Side-chain recognition between a nanobody and GrpE

The target is the nucleotide exchange factor GrpE from Actinomycetes.

Target sequence: MRSELAGLHEQAKFLNGVLDRLHAENERLRNAESQRSVQPALRELMKLADDWGGRGASLREQPDGDDLAKLCGEVVEDVLLVLERQGFERFHAEVGAEFDRQEQRAVGTLPTDDGALDGRIAQYRKPGFRADGRVVRFAEVVLHKVTPPPAP

Starting nanobody, numbered sequentially rather than by an antibody scheme: EVQLVESGGGLVQPGGSLRLSCAASGVTFGTDTMGWFRQAPGKGREFVATHTIAWYGARTNYADSVKGRFTISRDNAGNSVYLQMNSLRAEDTAVYYCLFMEFDDDSDGDAIDYWGQGTQVTVSS

Backbone model:
Amino acid sequence: MRSELAGLHEQAKFLNGVLDRLHAENERLRNAESQRSVQPALRELMKLADDWGGRGASLREQPDGDDLAKLCGEVVEDVLLVLERQGFERFHAEVGAEFDRQEQRAVGTLPTDDGALDGRIAQYRKPGFRADGRVVRFAEVVLHKVTPPPAP
Amino acid sequence: EVQLVESGGGLVQPGGSLRLSCAASGVTFGTDTMGWFRQAPGKGREFVATHTIAWYGARTNYADSVKGRFTISRDNAGNSVYLQMNSLRAEDTAVYYCLFMEFDDDSDGDAIDYWGQGTQVTVSS
């Protein structure tokens, strides 16, 4: 009688393990299929946020641009809300930090003679995006680089 | 054609002040970076200050050696960048170069850097 109960317990543990594995695999497949079917449109939304963000930044530097810059910011926030509802989260790079090739893409360098700055972030240009903890777009940065001075 | 012209350099005593100007021409406004770098004799060109316009806003950055003493600013049209240098020290003696860094917003292309010819700053008793 006790051995039959132990056998049922072992079978229940095995089945629960199989169910857990099947659930995890189902979640993985559903996420991959969903991402594949909408990913081109979501990437265009990221570009749209970049474009309107840039327009707003330029307008804030102009004498009569404040109202239009505010409208541009509202467009960006609306696009970011759509992205957030789809599971995409914006992230930033920190100026002065070490370059992180897993989350960042270097798009340029600025010269320095200070070896302590070499490879550190000189500027942050564009946000990155994550979905479910995975980077789907790198943040863009400019790095310090120790180089000899260029000839004039 | 992008051209950068620096001015405002000169000879000044320690503790004095200077204001550098950089006028840009041939630029198309958008997201960009303008800034100042310097090169002392026998040394490489080093970062001093930058003013970046990106879609998230405008941001300034300073080298640790100049924080609290130097202020970068940019005019409303974005054609000129300025460096207000206060509490000058002998180690600030260098040729100061203006930078304009342009990004291709239509693609993921690399930055294009434009440099001025430089203006001499000498801090001496």

Every structure and outcome described here is a computed prediction, not an experimental measurement.

Round 1 makes two substitutions in the binder, Gly57→Glu in CDR2 and Asp106→Lys in CDR3. The starting design has no reliably modelled position on GrpE, so the old contacts are unknown. Predicted affinity falls relative to the start, which remains the reference, the best design so far. The variant cannot be placed reliably either.

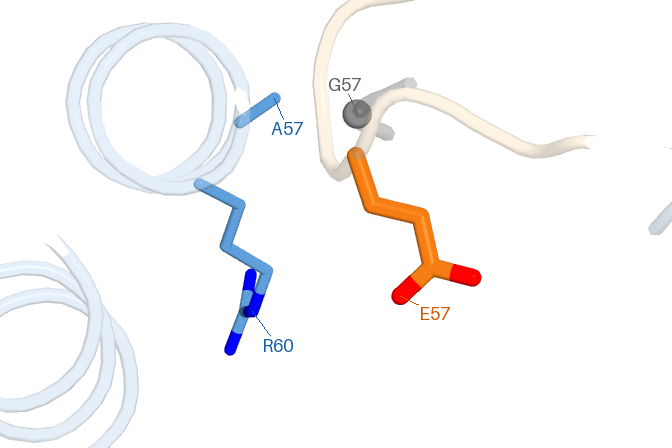
Gly57→Glu near target Ala57 and Arg60, with the old binder overlaid on the new pose; old side chains are gray, new ones orange and target residues blue. Here and below, any dashes link polar atoms that lie close in one sampled model; the discussion ignores those that don't recur across predictions.

Round 2 combines Gly57→Glu and Asp106→Lys with Gly30→Tyr in CDR1. Set against the reference, the variant is predicted to be inferior. Its placement stays uncertain, so no contacts explain the result.

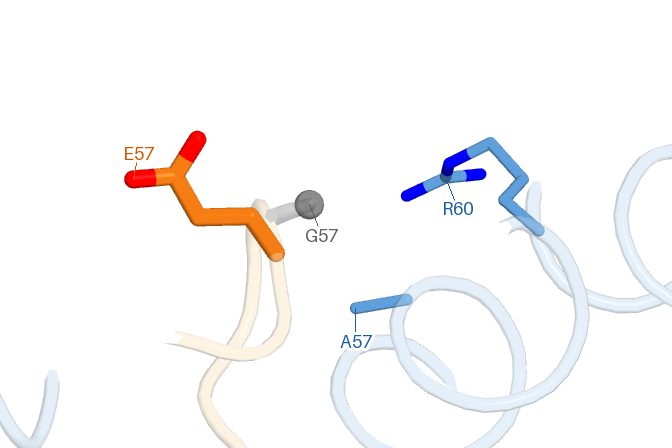
Gly57→Glu beside target Ala57 and Arg60.

Round 3 tries Ile53→Leu in CDR2 and Asp108→Val in CDR3. When these enter the binder, computed affinity falls. Reshaping one aliphatic side chain and adding another yields no defined binding mode.

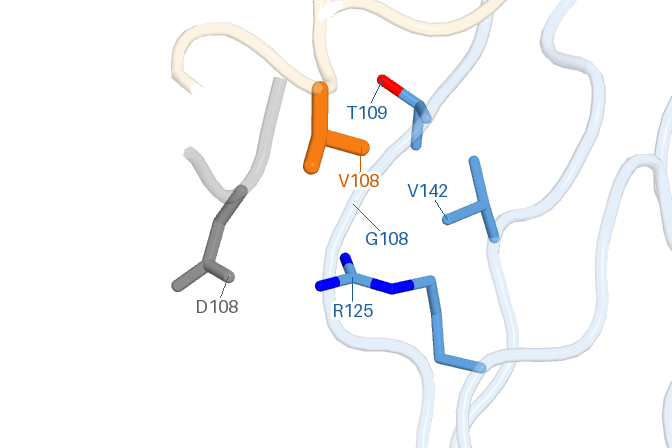
Asp108→Val near target Thr109, Arg125 and Val142, with the old binder overlaid on the new pose.

Round 4 pairs Ile53→Leu with Phe103→Met, which trades a CDR3 ring for a flexible chain. The variant's predicted binding underperforms the reference, again without a dependable structure to interpret.

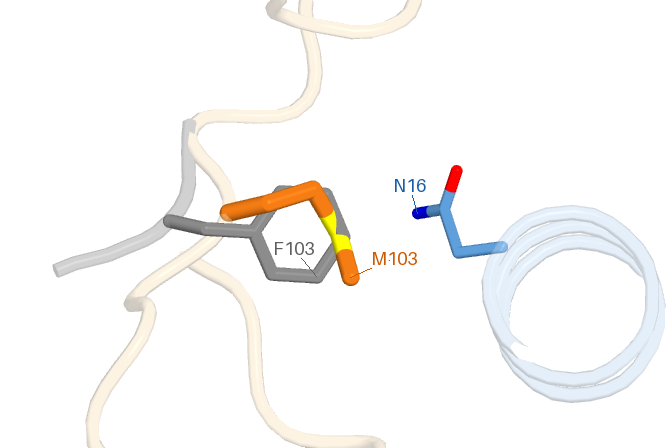
Phe103→Met near target Asn16, with the old binder overlaid on the new pose.

Round 5 alters two acidic residues, with Asp32→Thr in CDR1 and Asp113→Glu in CDR3. For this variant, expected affinity drops, and the complex remains unresolved.

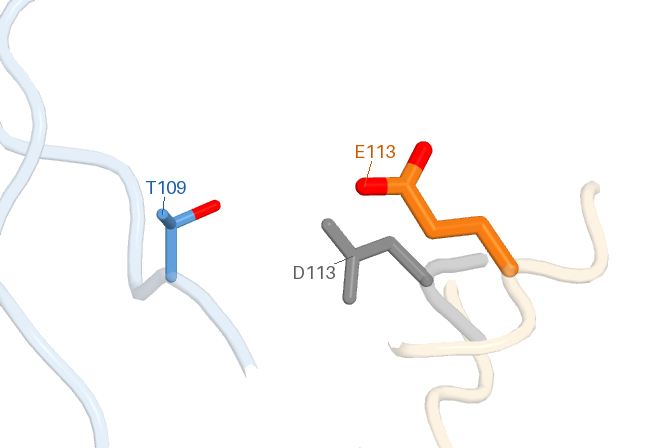
Asp113→Glu beside target Thr109.

Round 6 applies only Gly30→Tyr and Asp106→Lys to the start. Compared with the reference, modelled binding is superior, and the variant becomes the new reference. A defined complex appears: binder Tyr30 rests against target Gly54 and Arg55 and hydrogen-bonds to the arginine, while binder Lys106 grazes target Lys47. A helical glycine leaves an open surface that probably suits a flat ring. Round 2 differs only by carrying Glu57, which is evidently a liability in this background.

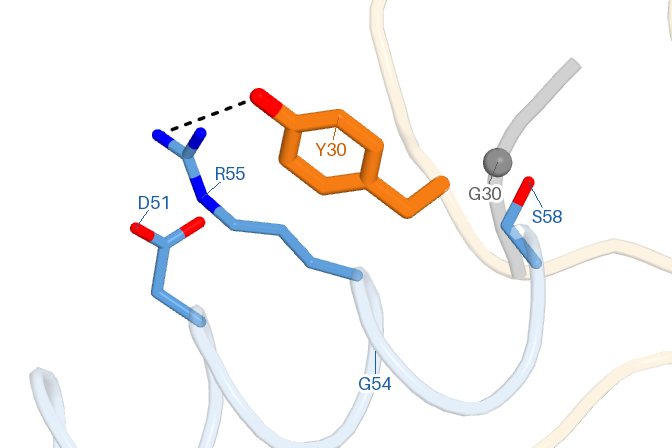
Gly30→Tyr among target Asp51, Gly54, Arg55 and Ser58.

Round 7 combines Tyr30→Gly, removing that ring, with Trp55→Asp in CDR2, where the tryptophan lies against target Ala49, Gly53, Val76 and Pro127. With both in the binder, predicted affinity falls sharply. The defined complex disappears, plausibly because two aromatic contacts go at once.

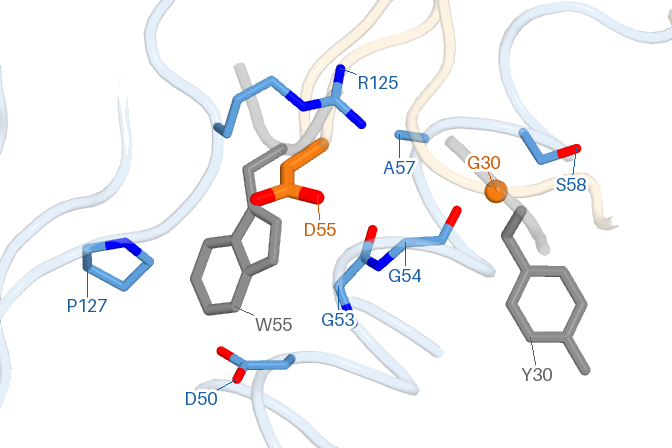
Trp55→Asp and Tyr30→Gly overlaid on the earlier pose, near target Gly53, Gly54 and Pro127.

Round 8 replaces the same tryptophan alone, through Trp55→Asn. The variant outperforms the reference in predicted binding and takes its place. Binder Asn55 touches target Asp50 and Gly53 and hydrogen-bonds to the aspartate, while binder His51 gains a hydrogen bond to target Glu61. A neutral amide able to donate hydrogen bonds probably suits this acidic spot.

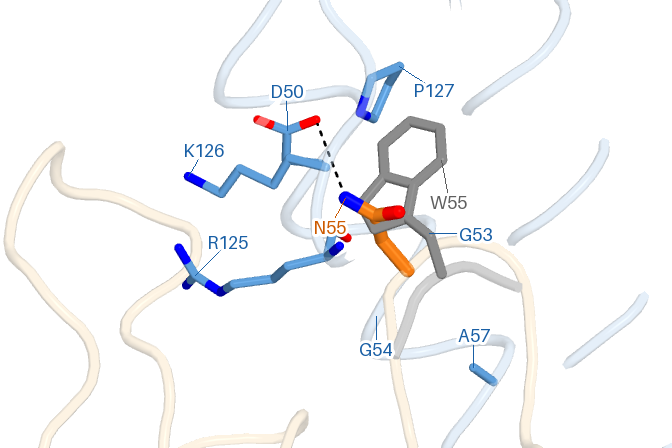
Trp55→Asn near target Asp50, Gly53 and Pro127.

Round 9 introduces Thr31→Tyr in CDR1 and Tyr56→Ile in CDR2. The threonine contacts target Gly54; the original tyrosine lies against target Tyr124 and Arg125 and hydrogen-bonds to the backbone of the former. For this variant, computed affinity falls steeply, and no reliable placement survives. Crowding at the helix or loss of the tyrosine's contacts could be responsible.

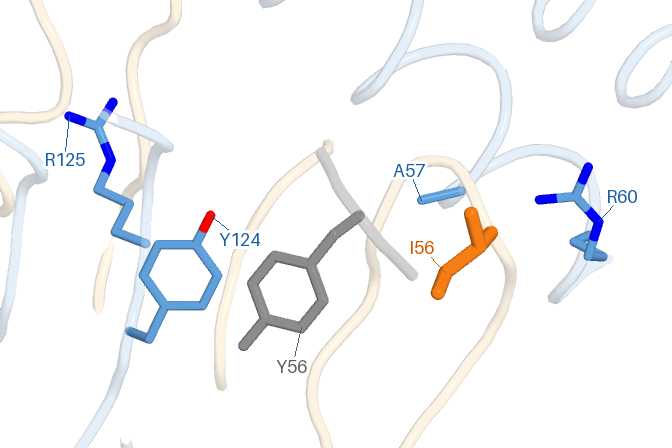
Tyr56→Ile overlaid on the earlier pose, near target Tyr124 and Arg125.

Round 10 tests Phe103→Tyr, at a ring nestled against target Val107, Arg125 and Val142. Set against the reference, predicted binding is far inferior, and the complex becomes uncertain. The only addition is a hydroxyl, which suggests that this largely nonpolar site lacks the room or a bonding partner for it.

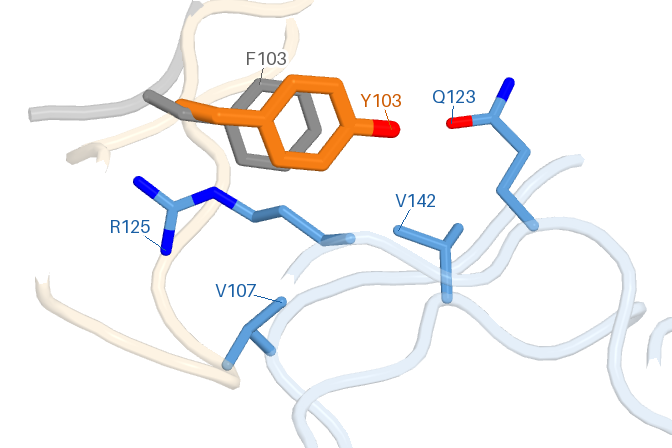
Phe103→Tyr overlaid on the earlier pose, near target Val107, Arg125 and Val142.

Round 11 makes Tyr30→Gly by itself, at the residue that touches and hydrogen-bonds to target Arg55. When glycine returns, expected affinity drops heavily and the binder has no settled position. The tyrosine appears to be an anchor, although glycine may also loosen the loop.

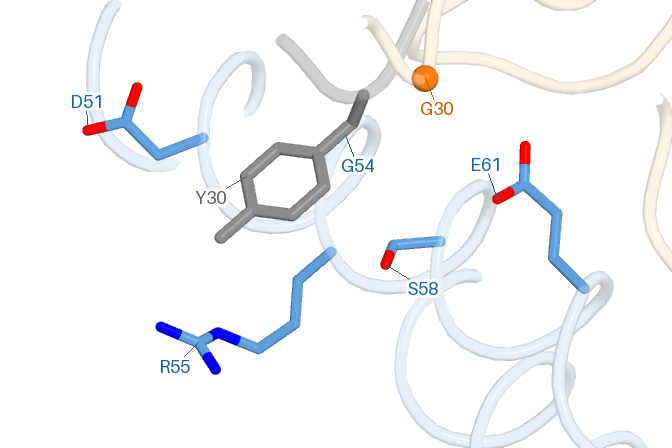
Tyr30→Gly near target Gly54, Arg55 and Ser58.

Round 12 makes Lys106→Asp. In the reference, this lysine lies against target Asp51, close to the similarly charged Arg55. The variant's modelled binding falls far short of the reference, with no dependable pose. Repulsion from Asp51 probably outweighs any attraction to Arg55.

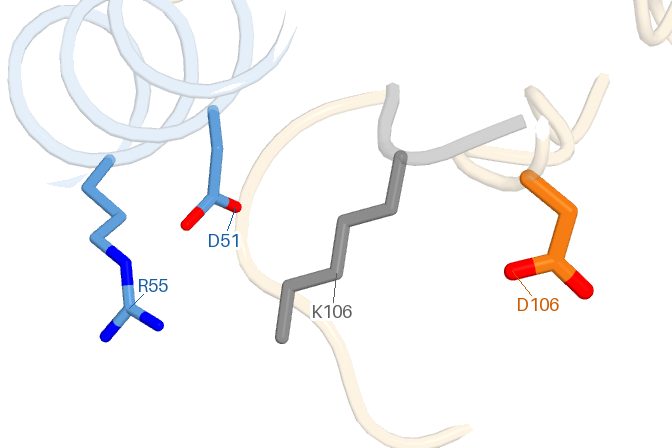
Lys106→Asp overlaid on the earlier pose, near target Asp51 and Arg55.

Round 13 joins Asp32→Asn, at a position without steady target contact, to Gly57→Glu, where the glycine just brushes target Ala57. Predicted affinity rises, and both substitutions pass into the reference. Binder Glu57 takes over contact with target Tyr124 from binder Tyr56, which now meets target Ala49. Binder Asn55 exchanges its earlier hydrogen bond for bonds to the backbones of target Asp50 and Arg125, while Asn32 still has no steady partner. Glu57 may be acceptable now because position 55 has changed or because Asn32 offsets the added charge; neither substitution can be credited alone.

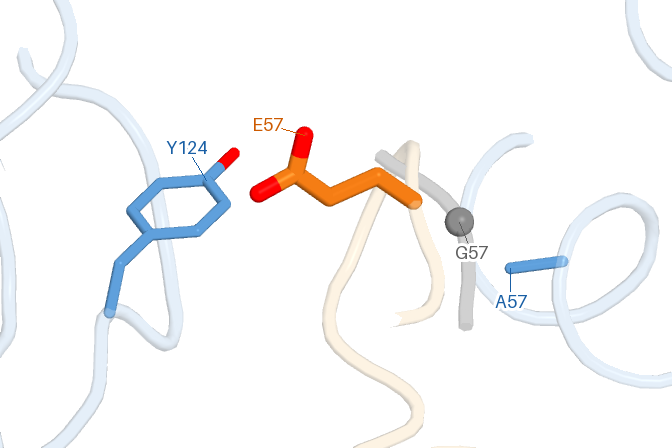
Gly57→Glu near target Ala57 and Tyr124.

Round 14 makes Thr50→Ser and Asn55→Met in CDR2. The threonine skims target Gln123, and the asparagine, besides its two backbone bonds, contacts target Asp50 and Lys126. With these substitutions, computed affinity falls sharply. Binder Ser50 has no steady contact, and Met55 keeps both neighbours but trades those bonds for a backbone bond to target Gly54. Contacts also vanish elsewhere, including that of framework Arg45 with target Pro111, suggesting a wider shift of the binder.

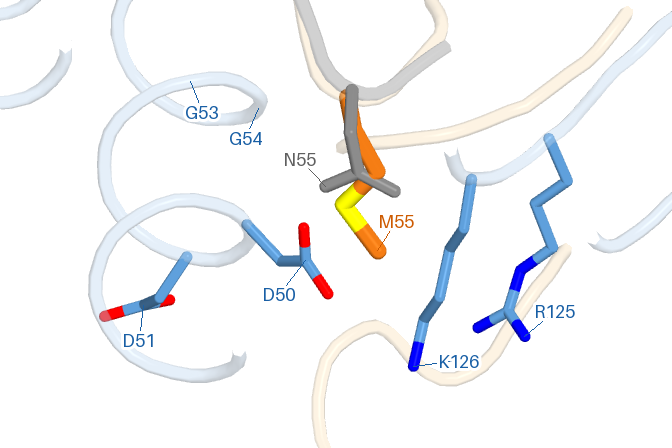
Asn55→Met among target Asp50, Gly54, Arg125 and Lys126.

Round 15 combines Thr52→Val and Asn55→Trp in CDR2 with Gly109→Ser in CDR3. The asparagine holds the contacts just described, while the threonine lightly touches target Gln123 and Tyr124, and the glycine target Arg105 and Arg125. The variant's predicted binding far outperforms the reference, and all three substitutions are kept.

Binder Trp55 now lies across target Gly53, Gly56, Ala57, Arg60 and Gly73, with its backbone hydrogen-bonded to Arg60. Binder Val52 settles against target Gln123, Ser109 stays marginal, and binder Thr31 and Ile53 gain hydrogen bonds to target Arg125. Small helical residues probably give the indole a broad seat. That seat differs from the one given up in round 8, which may explain why tryptophan fares differently here, although its own contribution is not isolated.

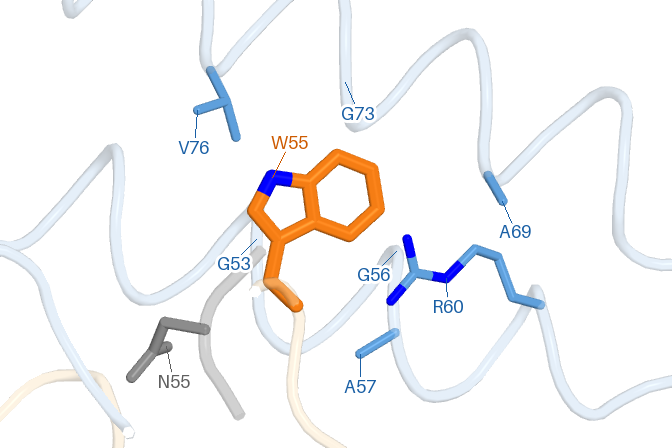
Asn55→Trp among target Gly53, Gly56, Ala57, Arg60 and Gly73.

Round 16 makes Lys106→Asp and Ala111→Thr in CDR3. The lysine still contacts target Asp51, and the alanine pairs backbone to backbone with target Val107. For this variant, expected affinity falls steeply and the placement becomes uncertain. Given round 12, the aspartate could account for the loss by itself.

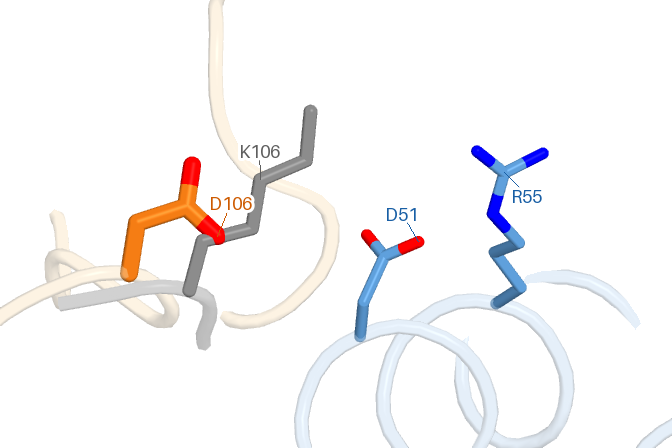
Lys106→Asp beside target Asp51 and Arg55.

Round 17 tries Asp105→Arg and Ser107→Gly in CDR3. Both old residues hydrogen-bond through their backbones to target Lys126, and the aspartate also touches target Asp50. Against the reference, modelled binding is far inferior. Both bonds are lost, binder Arg105 sits near target Arg55, and Gly107 makes only glancing contacts. Charge repulsion and a looser loop are both plausible causes.

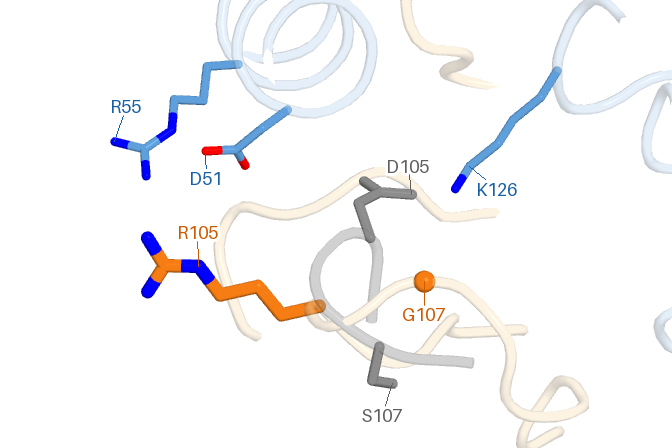
Asp105→Arg and Ser107→Gly near target Asp51, Arg55 and Lys126, with the old binder overlaid on the new pose.

Round 18 makes Ile53→Phe and Phe103→Leu. The isoleucine contacts target Ala57 and Glu61 and bonds through its backbone to Arg125; the phenylalanine occupies the site at target Val107, Arg125 and Val142. When both are replaced, predicted affinity falls sharply and no reliable complex remains. A ring may be too bulky at position 53, or leucine may fill the other site poorly.

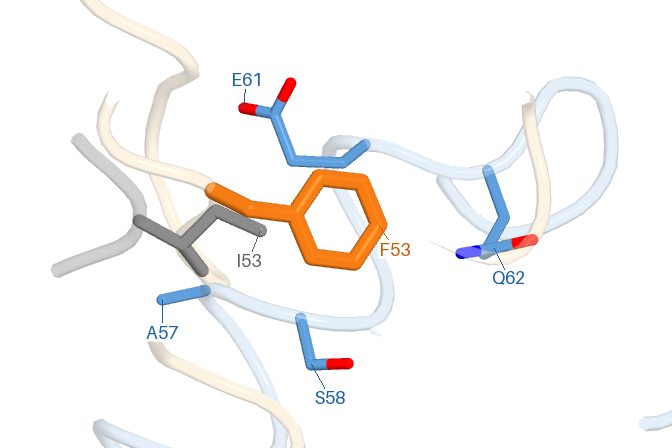
Ile53→Phe overlaid on the earlier pose, near target Ala57, Ser58, Glu61 and Gln62.

The best design overall comes from round 15 and is predicted to bind far better than the start. It carries Gly30→Tyr, Asp32→Asn, Thr52→Val, Gly57→Glu, Asp106→Lys and Gly109→Ser, with the original Trp55 restored.

Final sequence: EVQLVESGGGLVQPGGSLRLSCAASGVTFYTNTMGWFRQAPGKGREFVATHVIAWYEARTNYADSVKGRFTISRDNAGNSVYLQMNSLRAEDTAVYYCLFMEFDDKSDSDAIDYWGQGTQVTVSS

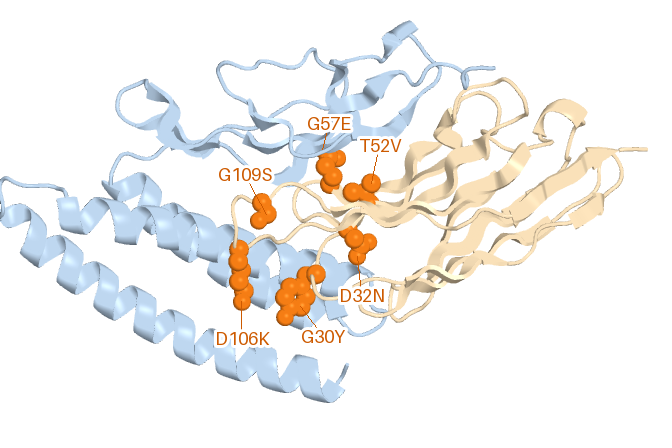
The final complex, with GrpE pale blue, the binder pale orange and side chains that differ from the start as orange spheres.

Along the target's helical surface, the predictions favor a binder with tyrosine at position 30, against target Gly54 and Arg55, and lysine at 106, beside target Asp51. Binder position 55 depends on its setting: asparagine is preferred in one background, while tryptophan, accompanied by Val52 and Ser109, covers a glycine-rich patch in the best design. On the target's strands, they favor phenylalanine at binder position 103, against target Val107, Arg125 and Val142. Less directly, since the evidence comes from combined substitutions, they support keeping binder Thr31, Ile53 and Tyr56 and the CDR3 backbone bonds to target Lys126 and Val107. They weigh most clearly against glycine at binder position 30, an added hydroxyl at 103 and aspartate at 106, and more tentatively against methionine at 55 and arginine at 105.